The target was a Tudor domain-containing protein from Clupeocephala, possibly just one domain of it: MMDGENMELVGVTHVLDAITFWAQNVKDDQAIDNIRKALADKCPTAPRVLGSPNPQKIYGAVFSEDSCWYRCKVLQQTDNFHVSYIDYGNTEFVSRSALVELPGDLQAPCLVKKYKFQGFSVSTDQDSAHFLQVISSSPCAVINVYVEIWQVPLAK

The starting binder was a 66-residue minibinder: MEKKLIYDSKRLRFYEYIDDDGDRKTEIYLKEGDELRLILIVIEPGPENYEKYPNPSKYIEIRHPQ

Backbone model:
Amino acid sequence: MMDGENMELVGVTHVLDAITFWAQNVKDDQAIDNIRKALADKCPTAPRVLGSPNPQKIYGAVFSEDSCWYRCKVLQQTDNFHVSYIDYGNTEFVSRSALVELPGDLQAPCLVKKYKFQGFSVSTDQDSAHFLQVISSSPCAVINVYVEIWQVPLAK
Amino acid sequence: MEKKLIYDSKRLRFYEYIDDDGDRKTEIYLKEGDELRLILIVIEPGPENYEKYPNPSKYIEIRHPQ
Repeated sequence: MMDGENMELVGVTHVLDAITFWAQNVKDDQAIDNIRKALADKCPTAPRVLGSPNPQKIYGAVFSEDSCWYRCKVLQQTDNFHVSYIDYGNTEFVSRSALVELPGDLQAPCLVKKYKFQGFSVSTDQDSAHFLQVISSSPCAVINVYVEIWQVPLAK
Repeated sequence: MEKKLIYDSKRLRFYEYIDDDGDRKTEIYLKEGDELRLILIVIEPGPENYEKYPNPSKYIEIRHPQ
């Protein structure tokens, strides 16, 4: 274990706001790489999703920024599909042509967790602004979103 | 390198330093009365450590309470 003694080492995959982020435990790096390879291998010839997607199933979707396949769940269907990338935490809208069925061996549970600083607020809290400054790759304006308040993160 | 105080409030204290491996680390302490409890270490890997940290995002060591 990276650390089973009151410590957890995680890699940040998506920052939601000043006090909330998604991250993968580094112990799962090999599993993430295996999933990426399996998706690249299987998704180009996988069946298209017909009809209404099942919100409990895992699908493959093409991410708009790198054109790679990722595992997702469909949160909502309008003219397009609002998908959540279940191993990374970010969302986007994709067309039906970008969405495919996945075999059972790619239906394993997600490898990302959501972490939130307990007792902090996004809106006017100077502490949360400094959290954002430290956890972001570049200085950006604080993202103005609502947040739930949790304990100082225990990775569960 | 010697840790540099970069933020200090009623609730939190942040220190920053470059460690012996070249990684930039930010230690975040929670103030509990007169004591400080280390709750996070945010790690920005140095260029020589990119293979050790293959995800280009930042890494966080989370210190859970005992």

All structures and changes in binding described here were computed predictions, not measurements.

The site had two parts. At a strand edge, binder Lys58, Ile60, Ile62 and His64 formed backbone hydrogen bonds with target Val12, Val10, Glu8 and Asn6, respectively. At a largely hydrophobic patch, binder Leu12, Phe14, Thr26, Ile28, Leu40 and Val42 covered target loop residues Phe117 and Phe120 and helix residues His130, Phe131 and Val134. Beside this patch, binder Tyr7 and Ser9 hydrogen-bonded to target Asp127. Each design was built from and compared with the reference, meaning the best design so far, initially the starting binder.

The first design carried the binder loop mutation Arg11→His, which was expected to hurt. Arginine had hydrogen-bonded to the backbone of target Gly119 and rested against Phe120, whereas histidine only grazed target Asp127 in a shifted pose. The shorter side chain probably could not reach the target loop, and new contacts elsewhere did not compensate.

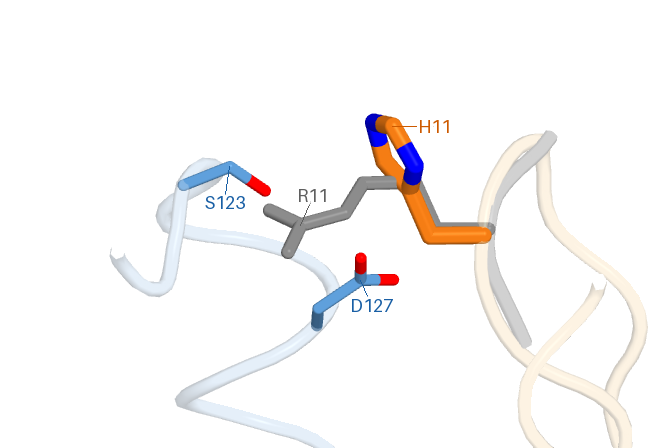
Arg11→His is shown with the old side chain in gray, the new one in orange, and target Ser123 and Asp127 in blue. The close-ups each come from a single predicted structure, whose polar contacts are dashed; the text goes by what most predictions agree on, which may be fewer bonds.

Leu12→His, in the binder's second strand, gave a predicted loss. Leucine had touched target Phe120, Asp127 and Phe131. Histidine added a hydrogen bond to Asp127 but gave up Phe131, and as the pose shifted, binder Lys58 lost its hydrogen bond to the backbone of target Val134. A polar contact seemed a poor trade for hydrophobic coverage.

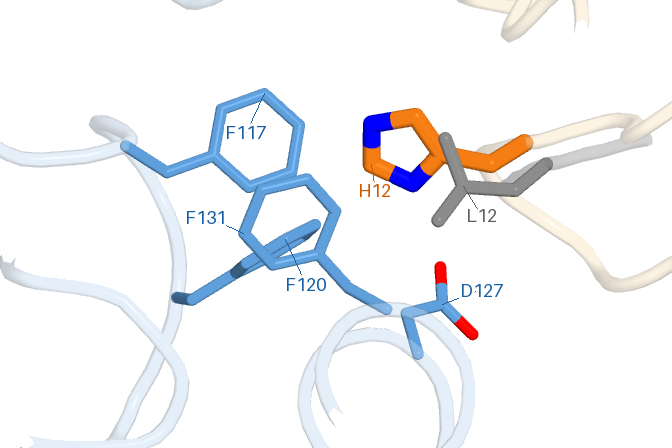
Leu12→His is shown with target Phe117, Phe120, Asp127 and Phe131.

Ile39→Phe, in the binder's fourth strand, was predicted to be tolerated, with essentially no change. Isoleucine had made no lasting contact with the target, while the ring reached target Phe117 and Val152. The contacts did not explain why this extra packing brought no benefit, and the mutation was not kept.

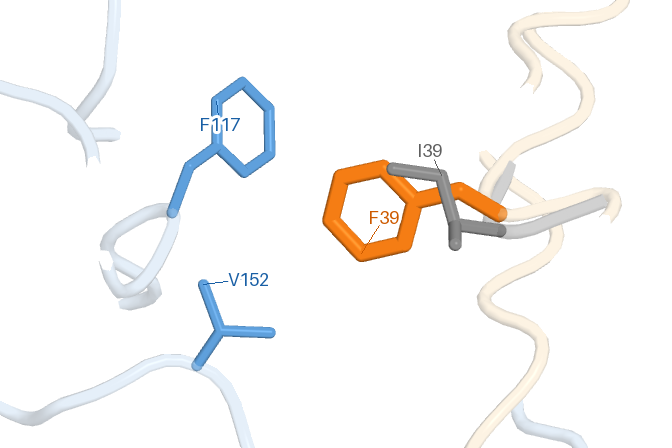
Ile39→Phe is shown with target Phe117 and Val152.

Together, Phe14→Gln and Asn55→Leu were expected to reduce affinity. From the second strand, binder Phe14 had lain against target His130, Phe131 and Val134, while binder loop residue Asn55 had only brushed target Gln24. No reliable pose emerged for the variant. Replacing an aromatic ring with a polar amide on the hydrophobic patch was a plausible cause, but neither mutation was tested alone.

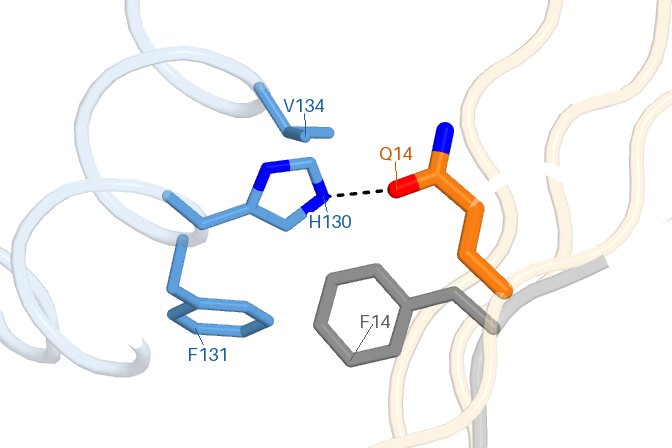
Phe14→Gln is shown with target His130, Phe131 and Val134.

The calculation strongly disfavored Lys58→Leu with Ile60→Phe, both in the binder's fifth strand. Besides pairing with the target strand, Lys58 had hydrogen-bonded to the backbone of target Val134 and touched Ile135, and Ile60 had nestled against target Val12 and Phe21. The variant could not be placed with confidence. Leucine lacks a side-chain hydrogen bond donor and phenylalanine may have crowded the strand pairing, so either could have contributed.

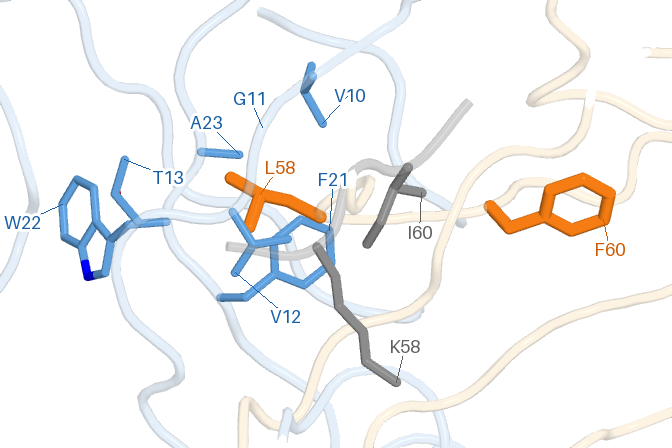
Lys58→Leu and Ile60→Phe are overlaid on the earlier pose, near target Val10, Val12 and Phe21.

Arg63→Leu, farther along that binder strand, was predicted to be neutral. Arginine had leaned on target Met7; in a shifted pose, leucine merely skimmed target His14. The arginine's contact therefore appeared dispensable, but with nothing gained, the reference stayed the same.

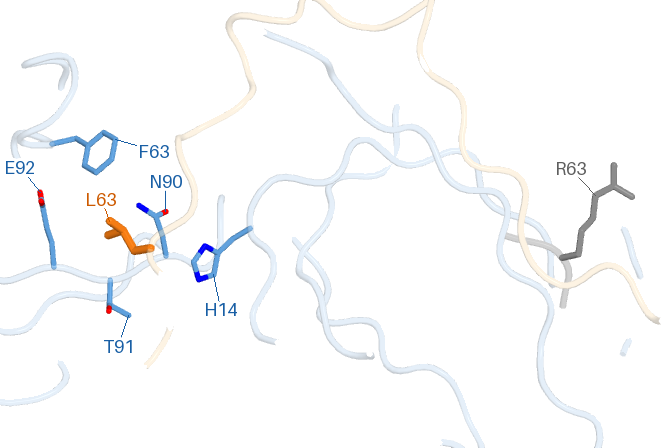
Arg63→Leu is shown with target His14, Phe63, Asn90, Thr91 and Glu92.

Combining Tyr7→Gln with Leu12→Lys was predicted to be damaging. Tyr7, in the binder's first strand, had lain along target Gln126, Asp127 and His130, hydrogen-bonding to both the backbone and side chain of Asp127. Binder Leu12 had covered target Phe120 and Phe131. Lysine could in principle pair with the aspartate, but the pose was too uncertain to tell. Losing the ring, or putting a charge among phenylalanines, may have been responsible.

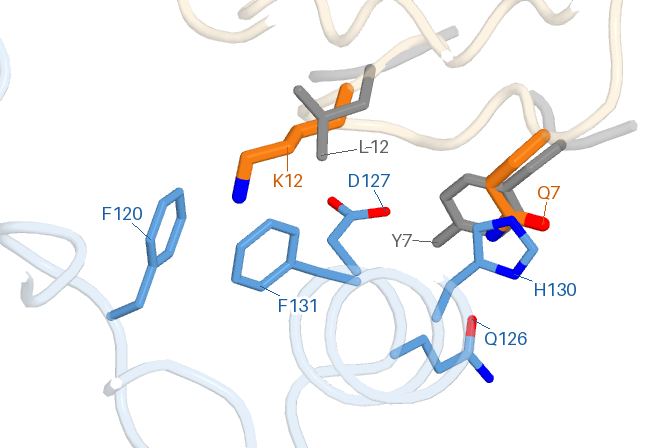
Tyr7→Gln and Leu12→Lys are shown with target Phe120, Gln126, Asp127, His130 and Phe131.

The binder loop mutations Gly46→Ala and Pro56→Ala brought a large predicted gain. Position 46 had no stable target contact before or after. Pro56 had none either, but Ala56 settled against target Gly11 as the pose shifted, while binder Lys58 left target Ile135. A methyl group can fit close to a glycine, and removing proline may have freed the backbone leading into the fifth strand. Ala46 might also have stiffened its own loop, so the credit could not be divided. This design became the reference, and both mutations were carried forward.

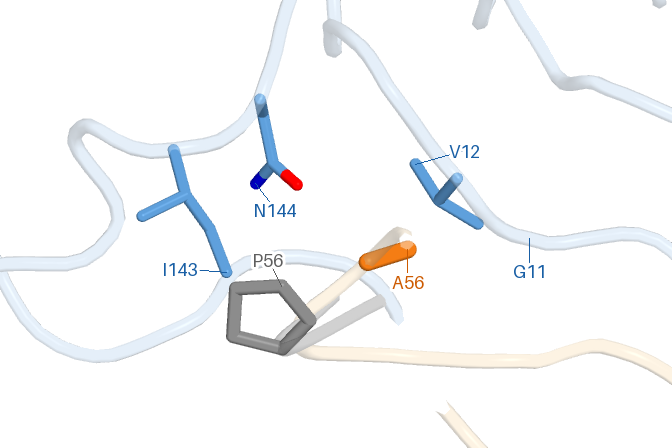
Pro56→Ala is shown with target Gly11, Val12, Ile143 and Asn144.

His64→Gln, near the binder's C-terminus, was expected to reduce affinity sharply. Histidine had paired with the backbone of target Asn6 and hydrogen-bonded to Glu8, packing against both, while glutamine hardly met Asn6. The pose moved, separating binder Ala56 from target Gly11 and breaking both the Lys58 backbone bond to target Val12 and an Arg11 salt bridge to target Asp125. This suggested that histidine held down the end of the strand pairing, with effects well beyond its neighbors.

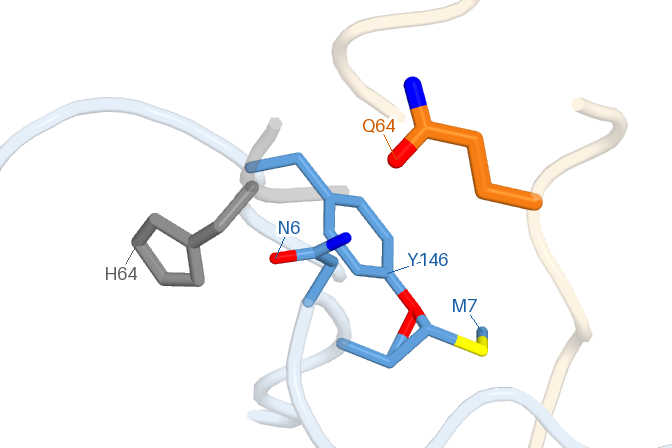
His64→Gln is shown with target Asn6, Met7 and Tyr146.

A design with Lys58→Tyr and Ile60→Phe produced a large predicted loss. In the reference, binder Lys58 hydrogen-bonded to the backbone of target Val134 and Ser136, and Ile60 still sat against target Val12 and Phe21. The variant had no trustworthy pose. Both designs containing Phe60 had now fared alike, consistent with a space better suited to isoleucine, but both had also removed the lysine, so the cause remained open.

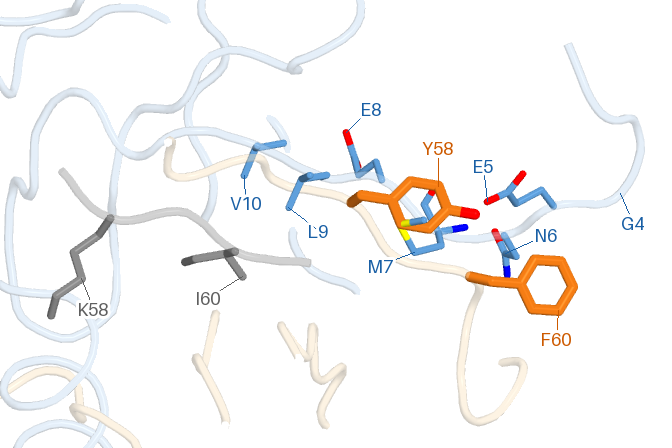
Lys58→Tyr and Ile60→Phe are overlaid on the earlier pose, with target Gly4 through Val10.

On its own, Phe14→Met was predicted to be highly damaging. The binder's ring had spanned His130, Phe131 and Val134 on the target helix, and methionine retained only His130. Hydrophobicity alone was apparently not enough. A need for a broad, flat side chain would also fit the earlier design with glutamine here.

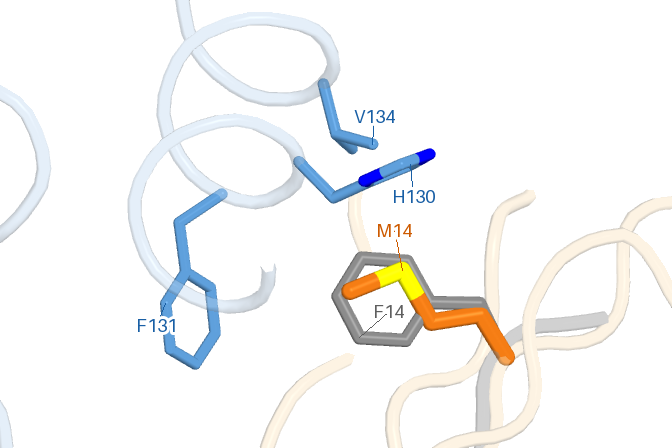
Phe14→Met is shown with target His130, Phe131 and Val134.

Arg11→Phe with Leu12→Tyr was disfavored by the calculation. In the reference, Arg11 bonded to the backbone of target Gly119, touched Phe120 and formed salt bridges with Asp125 and Asp127; phenylalanine found no steady partner. Binder Tyr12 kept target Asp127 and Phe131 but exchanged Phe120 for Ser121 and Val122. Losing arginine's polar contacts was a likely cost, as with histidine earlier, although tyrosine's share was unknown.

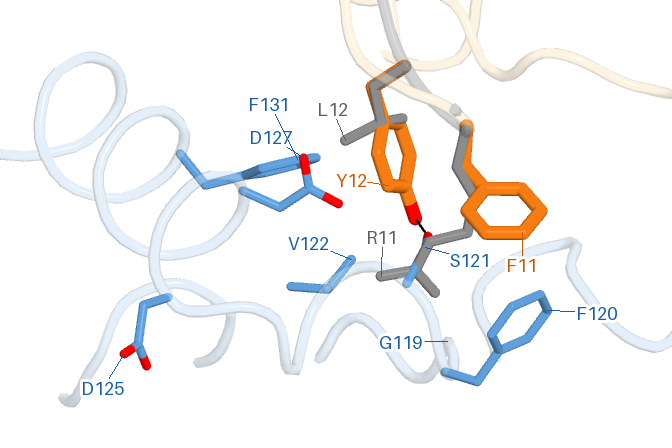
Arg11→Phe and Leu12→Tyr are shown with target Gly119 through Val122, Asp125, Asp127 and Phe131.

Ala56→Gly was expected to hurt considerably. Without the methyl group, this binder loop residue no longer held its contact with target Gly11, and glycine probably made the loop more flexible too. This single mutation supported a role for alanine itself, since neither proline nor glycine had made that contact.

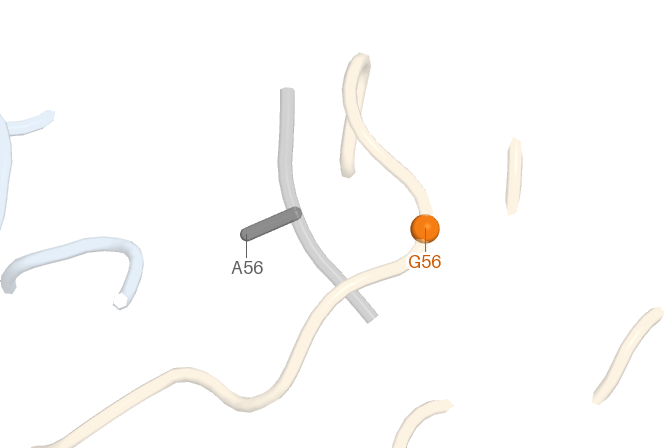
Ala56→Gly is shown with no target residue near enough to be drawn.

Ile39→Met and Val42→Tyr, both in the binder's fourth strand, were expected to reduce affinity greatly. Met39 reached target Phe117, Phe120 and Phe131, where isoleucine had made no stable contact. Tyr42 kept valine's contact with target Val134 and added Ile135 and Ala141. However, the pose shifted, and binder Ile62 stopped packing against target Glu8. The contacts alone did not explain so large a loss, though the added bulk may have disturbed the fit.

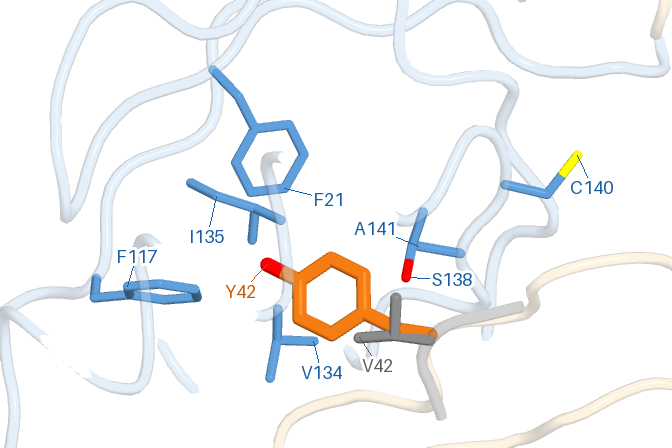
Val42→Tyr is shown with target residues including Phe21, Val134, Ile135 and Ala141.

Pairing Tyr59→Phe with Ile62→Met, in the binder's fifth strand, led to a steep predicted loss. Tyr59 had touched target Val10, Gly11 and Val26, whereas Phe59 met Gly11, Thr13 and Gln24. Ile62 had paired with the backbone of target Glu8 and packed against Val10 and Tyr115, but Met62 lay against target Phe63 and Tyr88 in a different pose altogether. Beta-branched isoleucine favors strands and may have helped maintain the pairing, although the missing tyrosine hydroxyl could also have mattered.

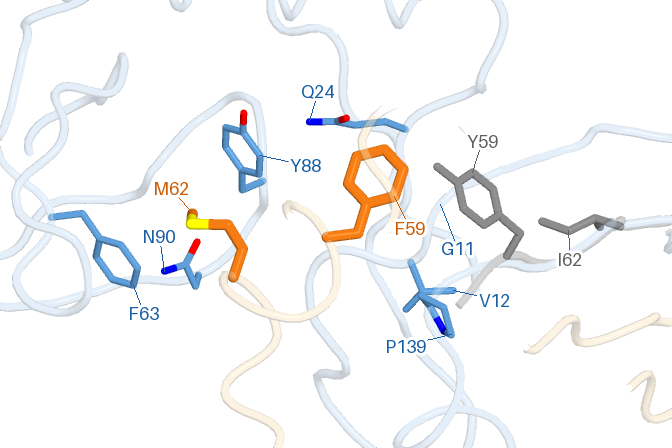
Tyr59→Phe and Ile62→Met are shown with target residues including Gly11, Gln24, Phe63 and Tyr88.

Leu40→Tyr, in the binder's fourth strand, was predicted to be advantageous. Leucine had touched only target Phe117, while tyrosine bridged Phe117 and Phe131. As the pose adjusted, binder Leu12 moved from target Phe131 to Phe117, binder Ile39 also reached Phe117, and binder Leu30 met target Phe120. The ring seemed to suit this aromatic cluster and to draw other hydrophobic side chains onto it. This design became the reference.

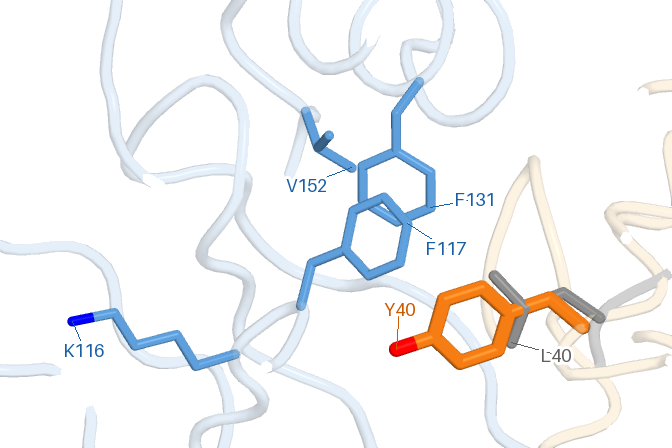
Leu40→Tyr is shown with target Lys116, Phe117, Phe131 and Val152.

The best design overall thus carried Gly46→Ala, Pro56→Ala and Leu40→Tyr. It had a confidently modelled interface and represented a large predicted gain over the start.

Its sequence was: MEKKLIYDSKRLRFYEYIDDDGDRKTEIYLKEGDELRLIYIVIEPAPENYEKYPNASKYIEIRHPQ

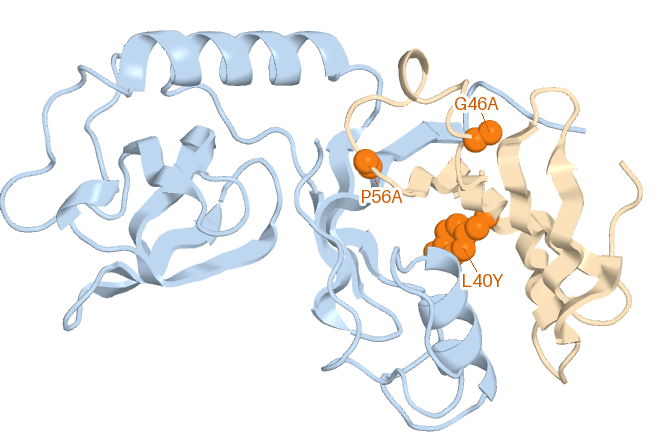
The whole final complex is shown with the target in pale blue, the binder in pale orange, and side chains that differ from the start as orange spheres.

Taken together, the predictions favored a binder that paired with the target's backbone from Asn6 to Val12 while covering its aromatic patch. Along the strand edge, they preferred a small alanine at binder position 56, against target Gly11, and histidine at 64, beside target Asn6 and Glu8. Between these, the best design kept a hydrogen-bonding Lys58, an aromatic Tyr59 and beta-branched Ile60 and Ile62, although these were only tested in paired mutations. On the patch, the calculation favored aromatic rings at binder positions 14 and 40, a nonpolar leucine at 12, and a long, hydrogen-bonding arginine at 11, with Tyr7 and Ser9 retained beside target Asp127.

Binder positions 39 and 63 each tolerated a substitution without benefit. The predictions argued against glycine at 56, glutamine at 64, removing the ring at 14, polar residues at 12, and the paired replacements tried in the fourth and fifth strands. Extra contacts alone did not ensure a predicted gain: the favored designs added packing while preserving the backbone pairing.